# Editing a minibinder against a DUF5678 domain

Target, a DUF5678 domain-containing protein from unclassified Candidatus Altiarchaeales: MQKIKPEPKEFLDDMEWGWEHYSEFIEKYPDKWIAIVNKRVAAVGESINEVEDGAEKKTKRKKEKIPVMFIECGGHIY

Starting minibinder, 89 residues: MSEEVKEEIEKLIAEIEYLLAEVRKLIDKGNKRLVRLEKMIEDQLQILKFKVKNSDPAFYERIRYMAEKAKEAAYYLLAEVEEEEKEKQ

Predicted starting complex, target first:
């Protein structure tokens, strides 16, 4: 293990990357949850648990250090 | 019950507001990345306020999870801003 633990900066970097690409995600993952690790979409799913678990299994990062966002395809009032 | 989840969302919103207020006290306005991150979380906060007021209760659990993730982001941003201020002070 070359890293002891993720820094808050890694969480923020991945979140920032996700927001920078949000327009792209609207086309690819409408109304889906996504998890972002190392500036890549690591999991796509219908719930936070699904994407956190999927991303944790694919990467070395603990789920509490993984940003997750819901991709709104529009500003609807339900 | 749906009212219980709504109350949880409102508590989370208040916590996010508090965290962002602390961030704004410390943030270096010349640090464009941190300013952008604060604005991004503030935008999410406004979306959450709108959704909790206007959405069908069937969507409250989704809104709660969004609020939880925004709070995590605000918490990490505050930690980052505190670390940067320490280095400059």
């Amino acid at each position: 293990m070359q890293k002891i633990k993720p820094e808050p900066k890694e969480f923020l970097d991945d979140m920032e990357w996700g927001w920078e690409h949000y327009s792209e995600f609207i086309e690819k993952y409408p109304d889906k949850w996504i998890a972002i690790v190392n500036k890549r979409v690591a999991a796509v799913g219908e719930s936070i648990n699904e994407v956190e678990d999927g991303a944790e299994k694919k990467t070395k990062r603990k789920k509490e250090k993984i940003p997750v966002m819901f991709i709104e395809c529009g500003g609807h009032i339900y | 019950m749906s009212e219980e989840v709504k109350e949880e969302i409102e508590k989370l919103i208040a916590e996010i507001e508090y965290l962002l207020a602390e961030v704004r006290k410390l943030i270096d306005k010349g640090n464009k990345r941190l300013v952008r991150l604060e604005k991004m979380i503030e935008d999410q906060l406004q979306i959450l306020k709108f959704k909790v007021k206007n959405s069908d209760p069937a969507f409250y659990e989704r809104i709660r999870y969004m609020a939880e993730k925004a709070k995590e982001a605000a918490y990490y941003l505050l930690a980052e801003v505190e670390e940067e201020e320490k280095e400059k002070q």

The site combined a helical stretch of the target (P8 to W19), a hydrophobic patch (W33, I48, V68 and F70) and the tail ending in I77 and Y78. The binder faced it mainly with helices 2 and 3. All structures and binding changes were computed, not measured. Each design was built on the best so far, called the incumbent, and compared with it.

## 1. L77M

Binder L77, in helix 3, rested against target L12. The edit was predicted to leave affinity about unchanged and was not kept. Methionine reached the same leucine, though binder L37 lost touch with it. Either hydrophobic side chain seemed adequate here.

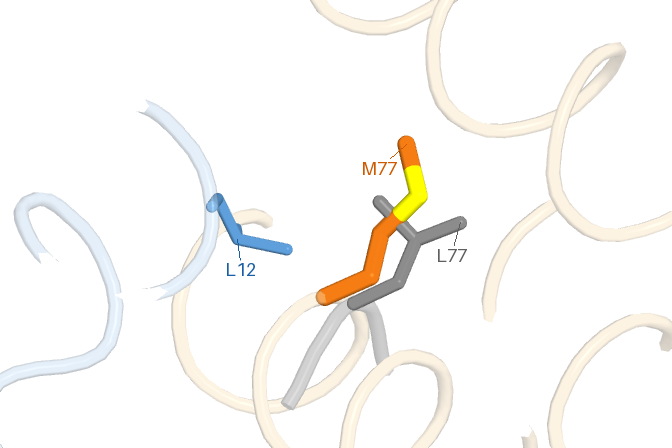
L77M beside target L12, with the old side chain gray, the new one orange and target residues blue. In every panel, a dashed line is a polar contact in that particular model; a bond that most other predictions lack is treated as absent in the text.

## 2. I47L+K69Q

Binder I47, in helix 2, had no lasting target contact. K69, in helix 3, lay against target I48 and V68 and formed a salt bridge with target E52. The pair scored better in the prediction and became the incumbent.

L47 also stayed clear, while Q69 hydrogen-bonded to the backbone of target V68. Binder Y65 gained target E52 and V68, and M40 reached target E20. Binder A73 lost target M15, and Y76 lost its bond to the target E64 backbone. A neutral amide may suit an exposed strand edge, but neither edit was tested alone.

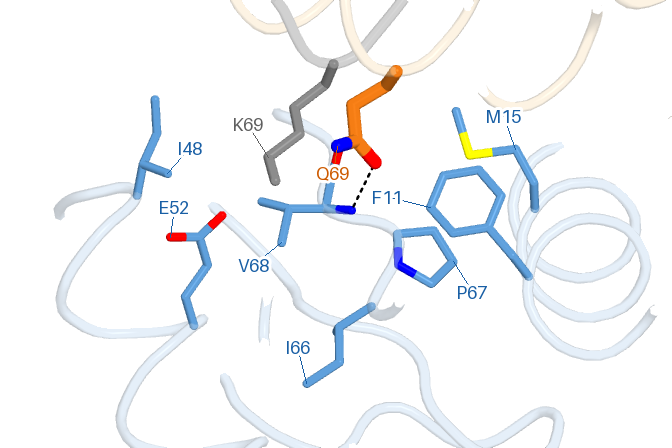
K69Q among target I48, E52, P67, V68 and their neighbors.

## 3. I41Y+Y76H

Binder I41, in helix 2, touched target W19, and Y76, in helix 3, covered target F11 and L12. All told, this variant was predicted to bind far more weakly, and it was dropped. It could not be placed reliably on the target, so no new contacts could be read. Tyrosine may have crowded position 41, or the smaller, more polar histidine may have covered the hydrophobic pair poorly.

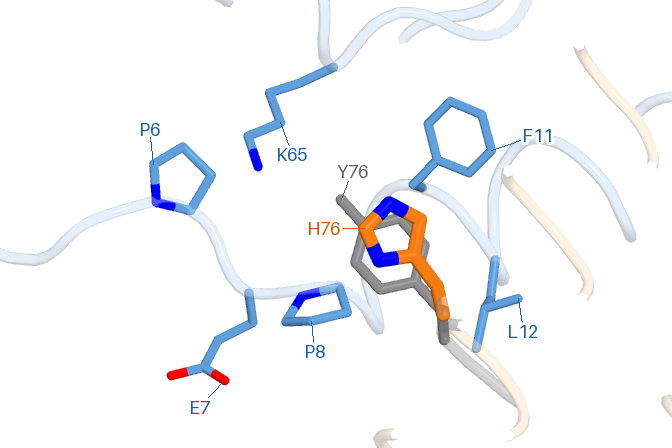
Y76H near target P8, F11, L12 and K65.

## 4. Y65I

Binder Y65, in helix 3, sat on target W33, I48 and V68 and hydrogen-bonded to target E52. Predicted affinity after Y65I stood above the incumbent's, and the edit was kept. Isoleucine held W33 and I48 but gave up the rest, and binder M40 lost target E20. A compact aliphatic group probably fitted this hydrophobic patch better, even with fewer contacts.

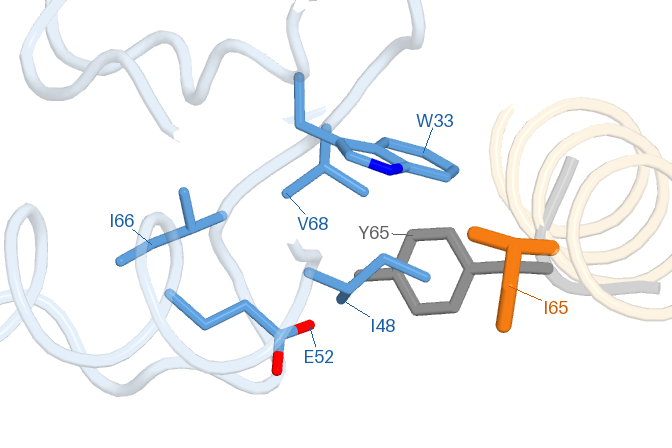
Y65I with target W33, I48, E52, I66 and V68.

## 5. S55A

Binder S55, in the loop between helices 2 and 3, had no persistent target contact in the incumbent. The computed binding outlook for S55A was positive, and it was carried forward. Alanine made no stable contact either, so the interface offered no explanation. An effect on loop shape was one possibility.

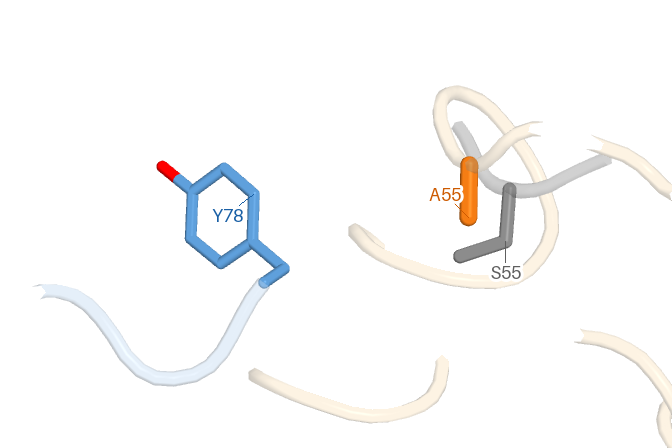
S55A near target Y78.

## 6. M66Q

Binder M66, in helix 3, did not consistently reach the target. The edit was predicted to compromise affinity, and the incumbent stayed. Glutamine did gain a hydrogen bond to target E72. That bond may not have repaid the cost of stripping water from the polar groups.

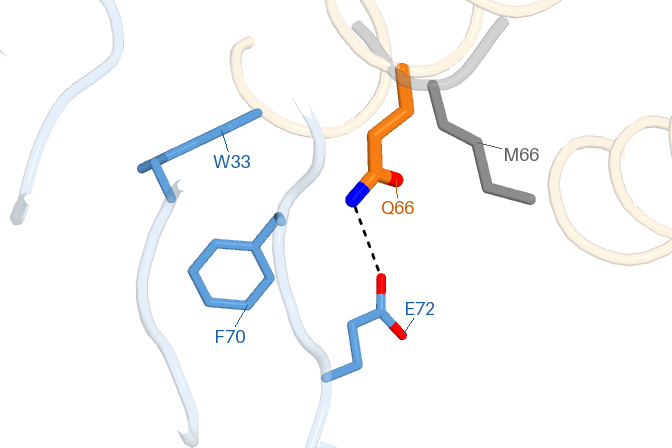
M66Q with target W33, F70 and E72.

## 7. R33Y+M66Q

Binder R33, in helix 2, formed a salt bridge with target D13, while M66 still lacked a regular partner. This pair came out ahead in the prediction and replaced the incumbent.

Y33 lay along target K9 and D13 and hydrogen-bonded to D13, while Q66 only grazed target W19. Binder R36 gained packing with target E16, M40 with target M15, and Q69 with target P67. Binder M40 and I41 both left target W19. Since M66Q alone had hurt, R33Y likely drove the gain. Tyrosine could still engage the aspartate without putting a positive charge beside the lysine.

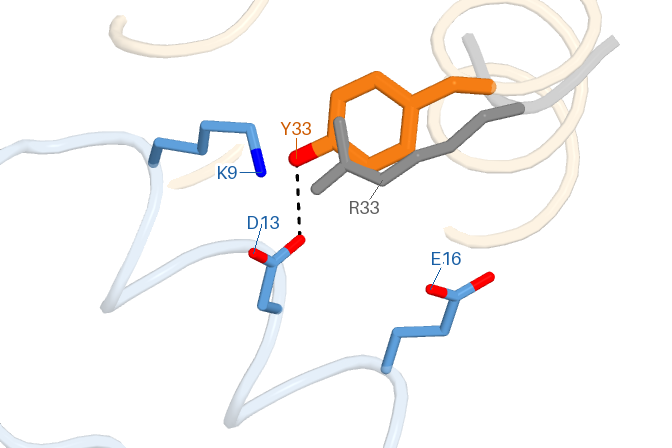
R33Y with target K9, D13 and E16.

## 8. Q44I+E72R

Binder Q44, in helix 2, leaned on target W19, and binder E72, in helix 3, on target F11. All told, the variant was predicted to bind more strongly, and both edits were kept.

I44 stayed on W19. R72 retained F11 and reached target E64, and binder Y76 regained its bond to that residue's backbone. Isoleucine plausibly suited the tryptophan ring, and a positive charge the nearby glutamate, but their contributions were not separated.

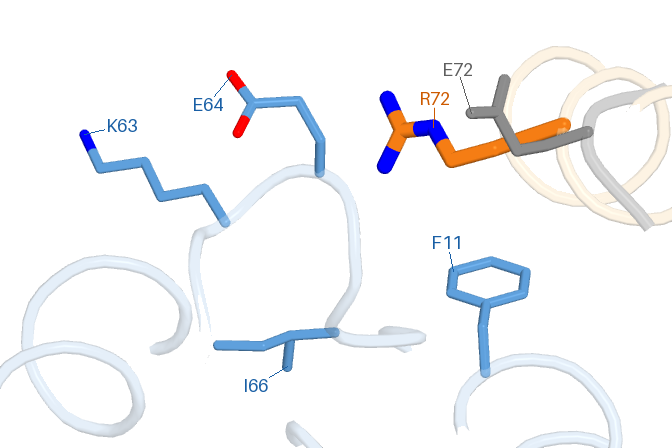
E72R with target F11, K63, E64 and I66.

## 9. K32E

Binder K32, in helix 2, lay off the interface. Predicted affinity after K32E stood about level with the incumbent's, which was retained. Glutamate found no target partner either, probably explaining why the charge reversal mattered so little.

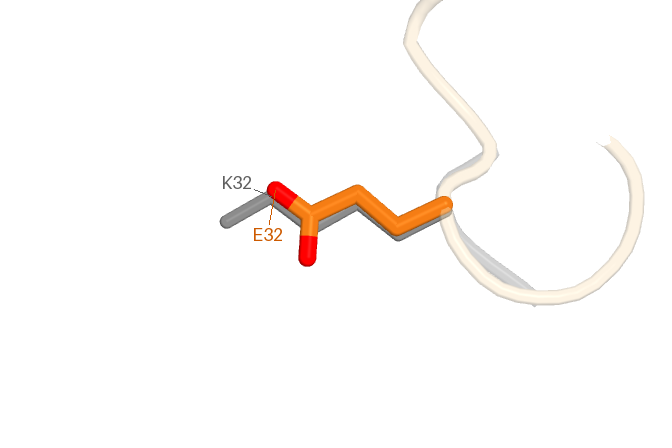
K32E, with no target residue close enough to draw.

## 10. A55L+R72L

Binder A55, in the loop, now brushed target I77 and Y78, while R72 lay against target F11 and E64. The computed outlook for the pair was strongly negative, and it was set aside.

L55 held no contact, and L72 lost E64 and only skimmed F11. Binder E80 lost target K9, although M40 reached target W19 and L47 reached target I77. Removing arginine's reach and charge, or enlarging the loop residue, could each have been responsible.

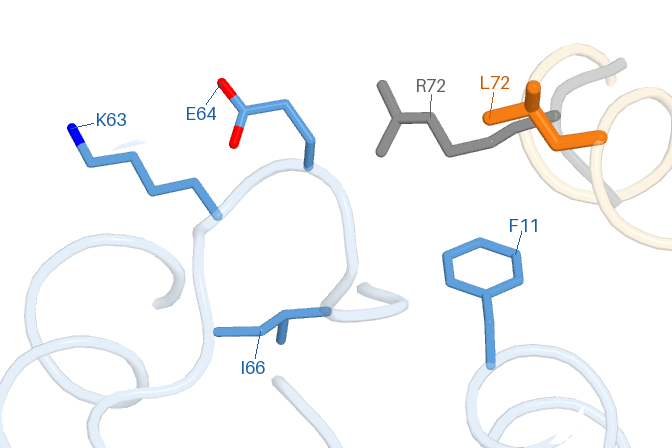
R72L with target F11, K63, E64 and I66.

## 11. K25Y

Binder K25, in helix 1, sat away from the target. The edit was predicted to reduce affinity sharply and was discarded. Tyrosine made no contact either, while binder R62 lost target W33. That distant change did little to explain so large a drop.

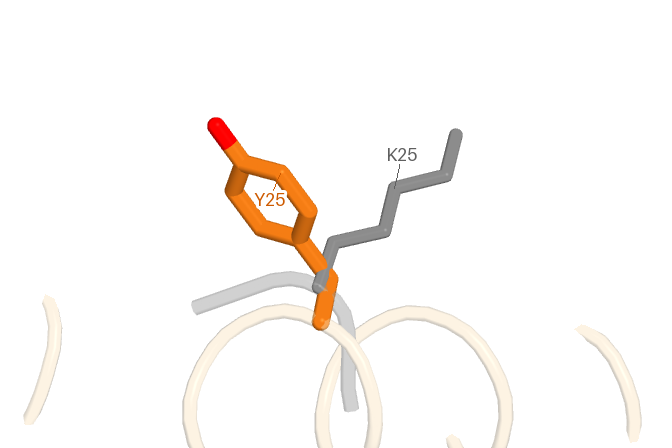
K25Y, with the old binder laid onto the new pose and no target residue close enough to draw.

## 12. V5T+K29P

Neither binder V5, in helix 1, nor K29, in the following loop, engaged the target. The pair was computed to be roughly equivalent to the incumbent and was not adopted. Both new residues remained off the interface, where the changes were apparently tolerated.

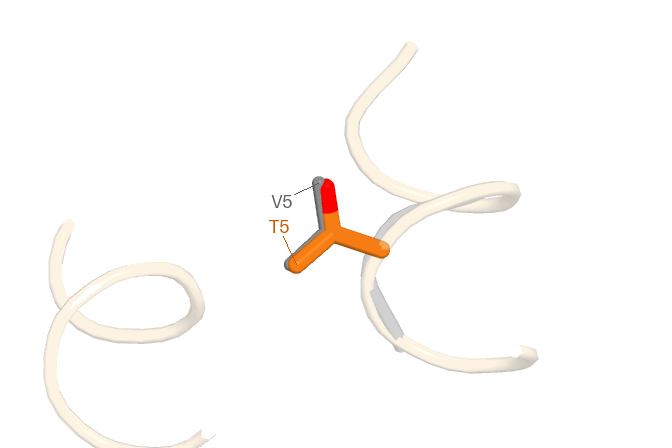
V5T, with no target residue close enough to draw.

## 13. K32E+D56P

Binder K32 had no target partner, and loop residue D56 lightly touched target I77 and Y78. All told, the variant was predicted to bind about as before, so the incumbent stayed. E32 remained clear, while P56 and binder F59 settled against target Y78. As K32E alone had been neutral, this extra packing on the tail seemed to add little.

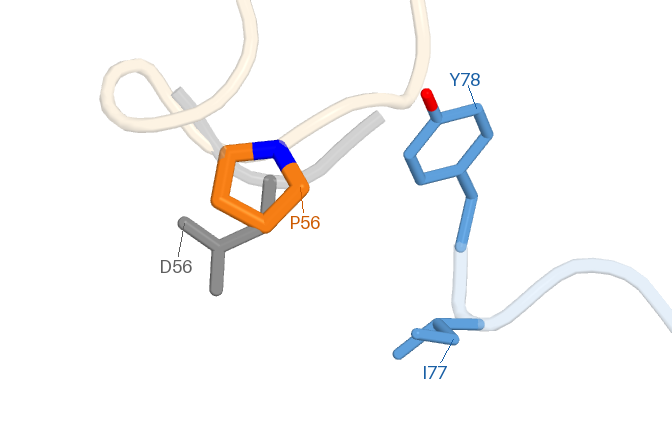
D56P beside target I77 and Y78.

## 14. M40F+F59Y

Binder M40, in helix 2, rested on target M15 and E16. F59, in helix 3, made glancing contact with target H76 and I77. Predicted affinity stood close to the incumbent's, and neither edit was kept.

F40 added target W19, and Y59 sat more firmly on H76 and I77. Binder R72 bonded to the target E64 backbone, but R36 lost its packing with target E16. Gains and losses may have cancelled.

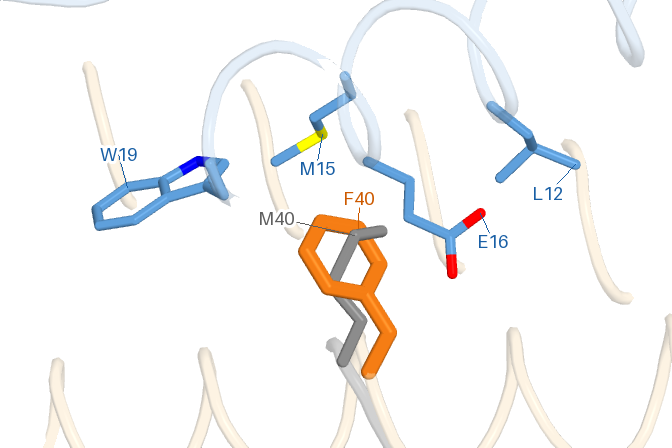
M40F with target L12, M15, E16 and W19.

## 15. F59H

Binder F59 still only brushed target H76 and I77. The computed outlook for F59H was neutral, and the incumbent remained. Histidine kept no lasting contact, suggesting that this position contributed little.

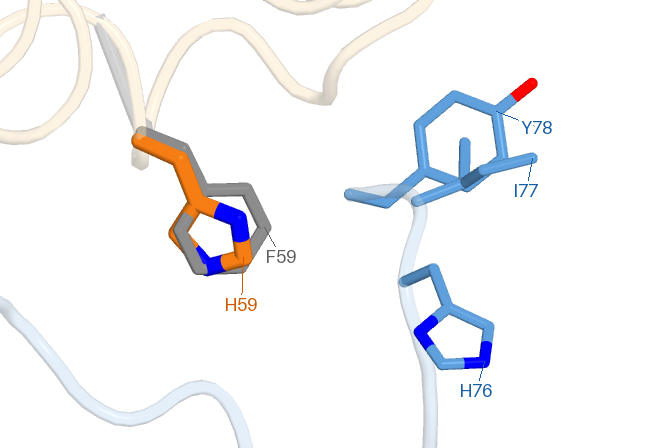
F59H near target H76, I77 and Y78.

## 16. F50Y

Binder F50, in helix 2, just reached target Y78. The edit was predicted to weaken binding greatly and was rejected. No reliable bound arrangement emerged, leaving no contacts to explain the loss. The added hydroxyl might have disturbed the binder's own packing.

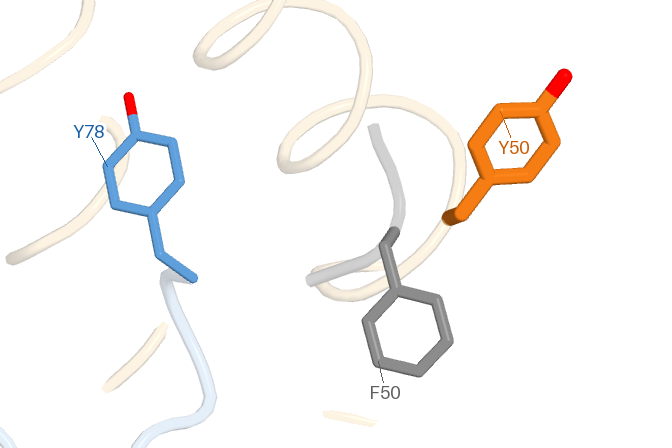
F50Y near target Y78.

## The best design

Design 8 was the overall best: MSEEVKEEIEKLIAEIEYLLAEVRKLIDKGNKYLVRLEKMIEDILQLLKFKVKNADPAFYERIRIQAEQAKRAAYYLLAEVEEEEKEKQ

It carried R33Y, Q44I, I47L, S55A, Y65I, M66Q, K69Q and E72R. It was predicted to bind far better than the start, with a confidently modelled interface.

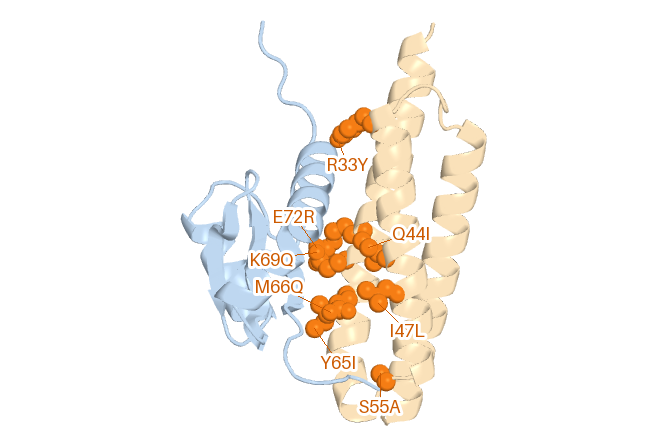
The final complex, with the target pale blue, the binder pale orange and the changed side chains as orange spheres.

## What this target wanted

The predictions favored hydrophobic cover for the target's helical stretch. Binder L37 and L77 met target L12, M40 and A73 met target M15, I44 met target W19, and Y76 spanned target P8, F11 and L12. On target W33 and I48, isoleucine was preferred to tyrosine at binder position 65, alongside binder R62 on target W33 and F70.

The favored polar contacts matched their surroundings. Binder Y33 and E80 met target K9, with Y33 also bonding to target D13. Binder R36 paired with target E16, K51 with target E72, and R72 lay by target E64. Binder Q69 and Y76 bonded to the target backbone. Q66 bonded to target E72 in the final model, although that edit alone had been unfavorable.

Away from the main contacts, the predictions favored keeping binder K25, F50 and a small alanine at 55. They argued against K25Y, F50Y and the pairs I41Y+Y76H and A55L+R72L, and showed no benefit from extra packing on the target's tail.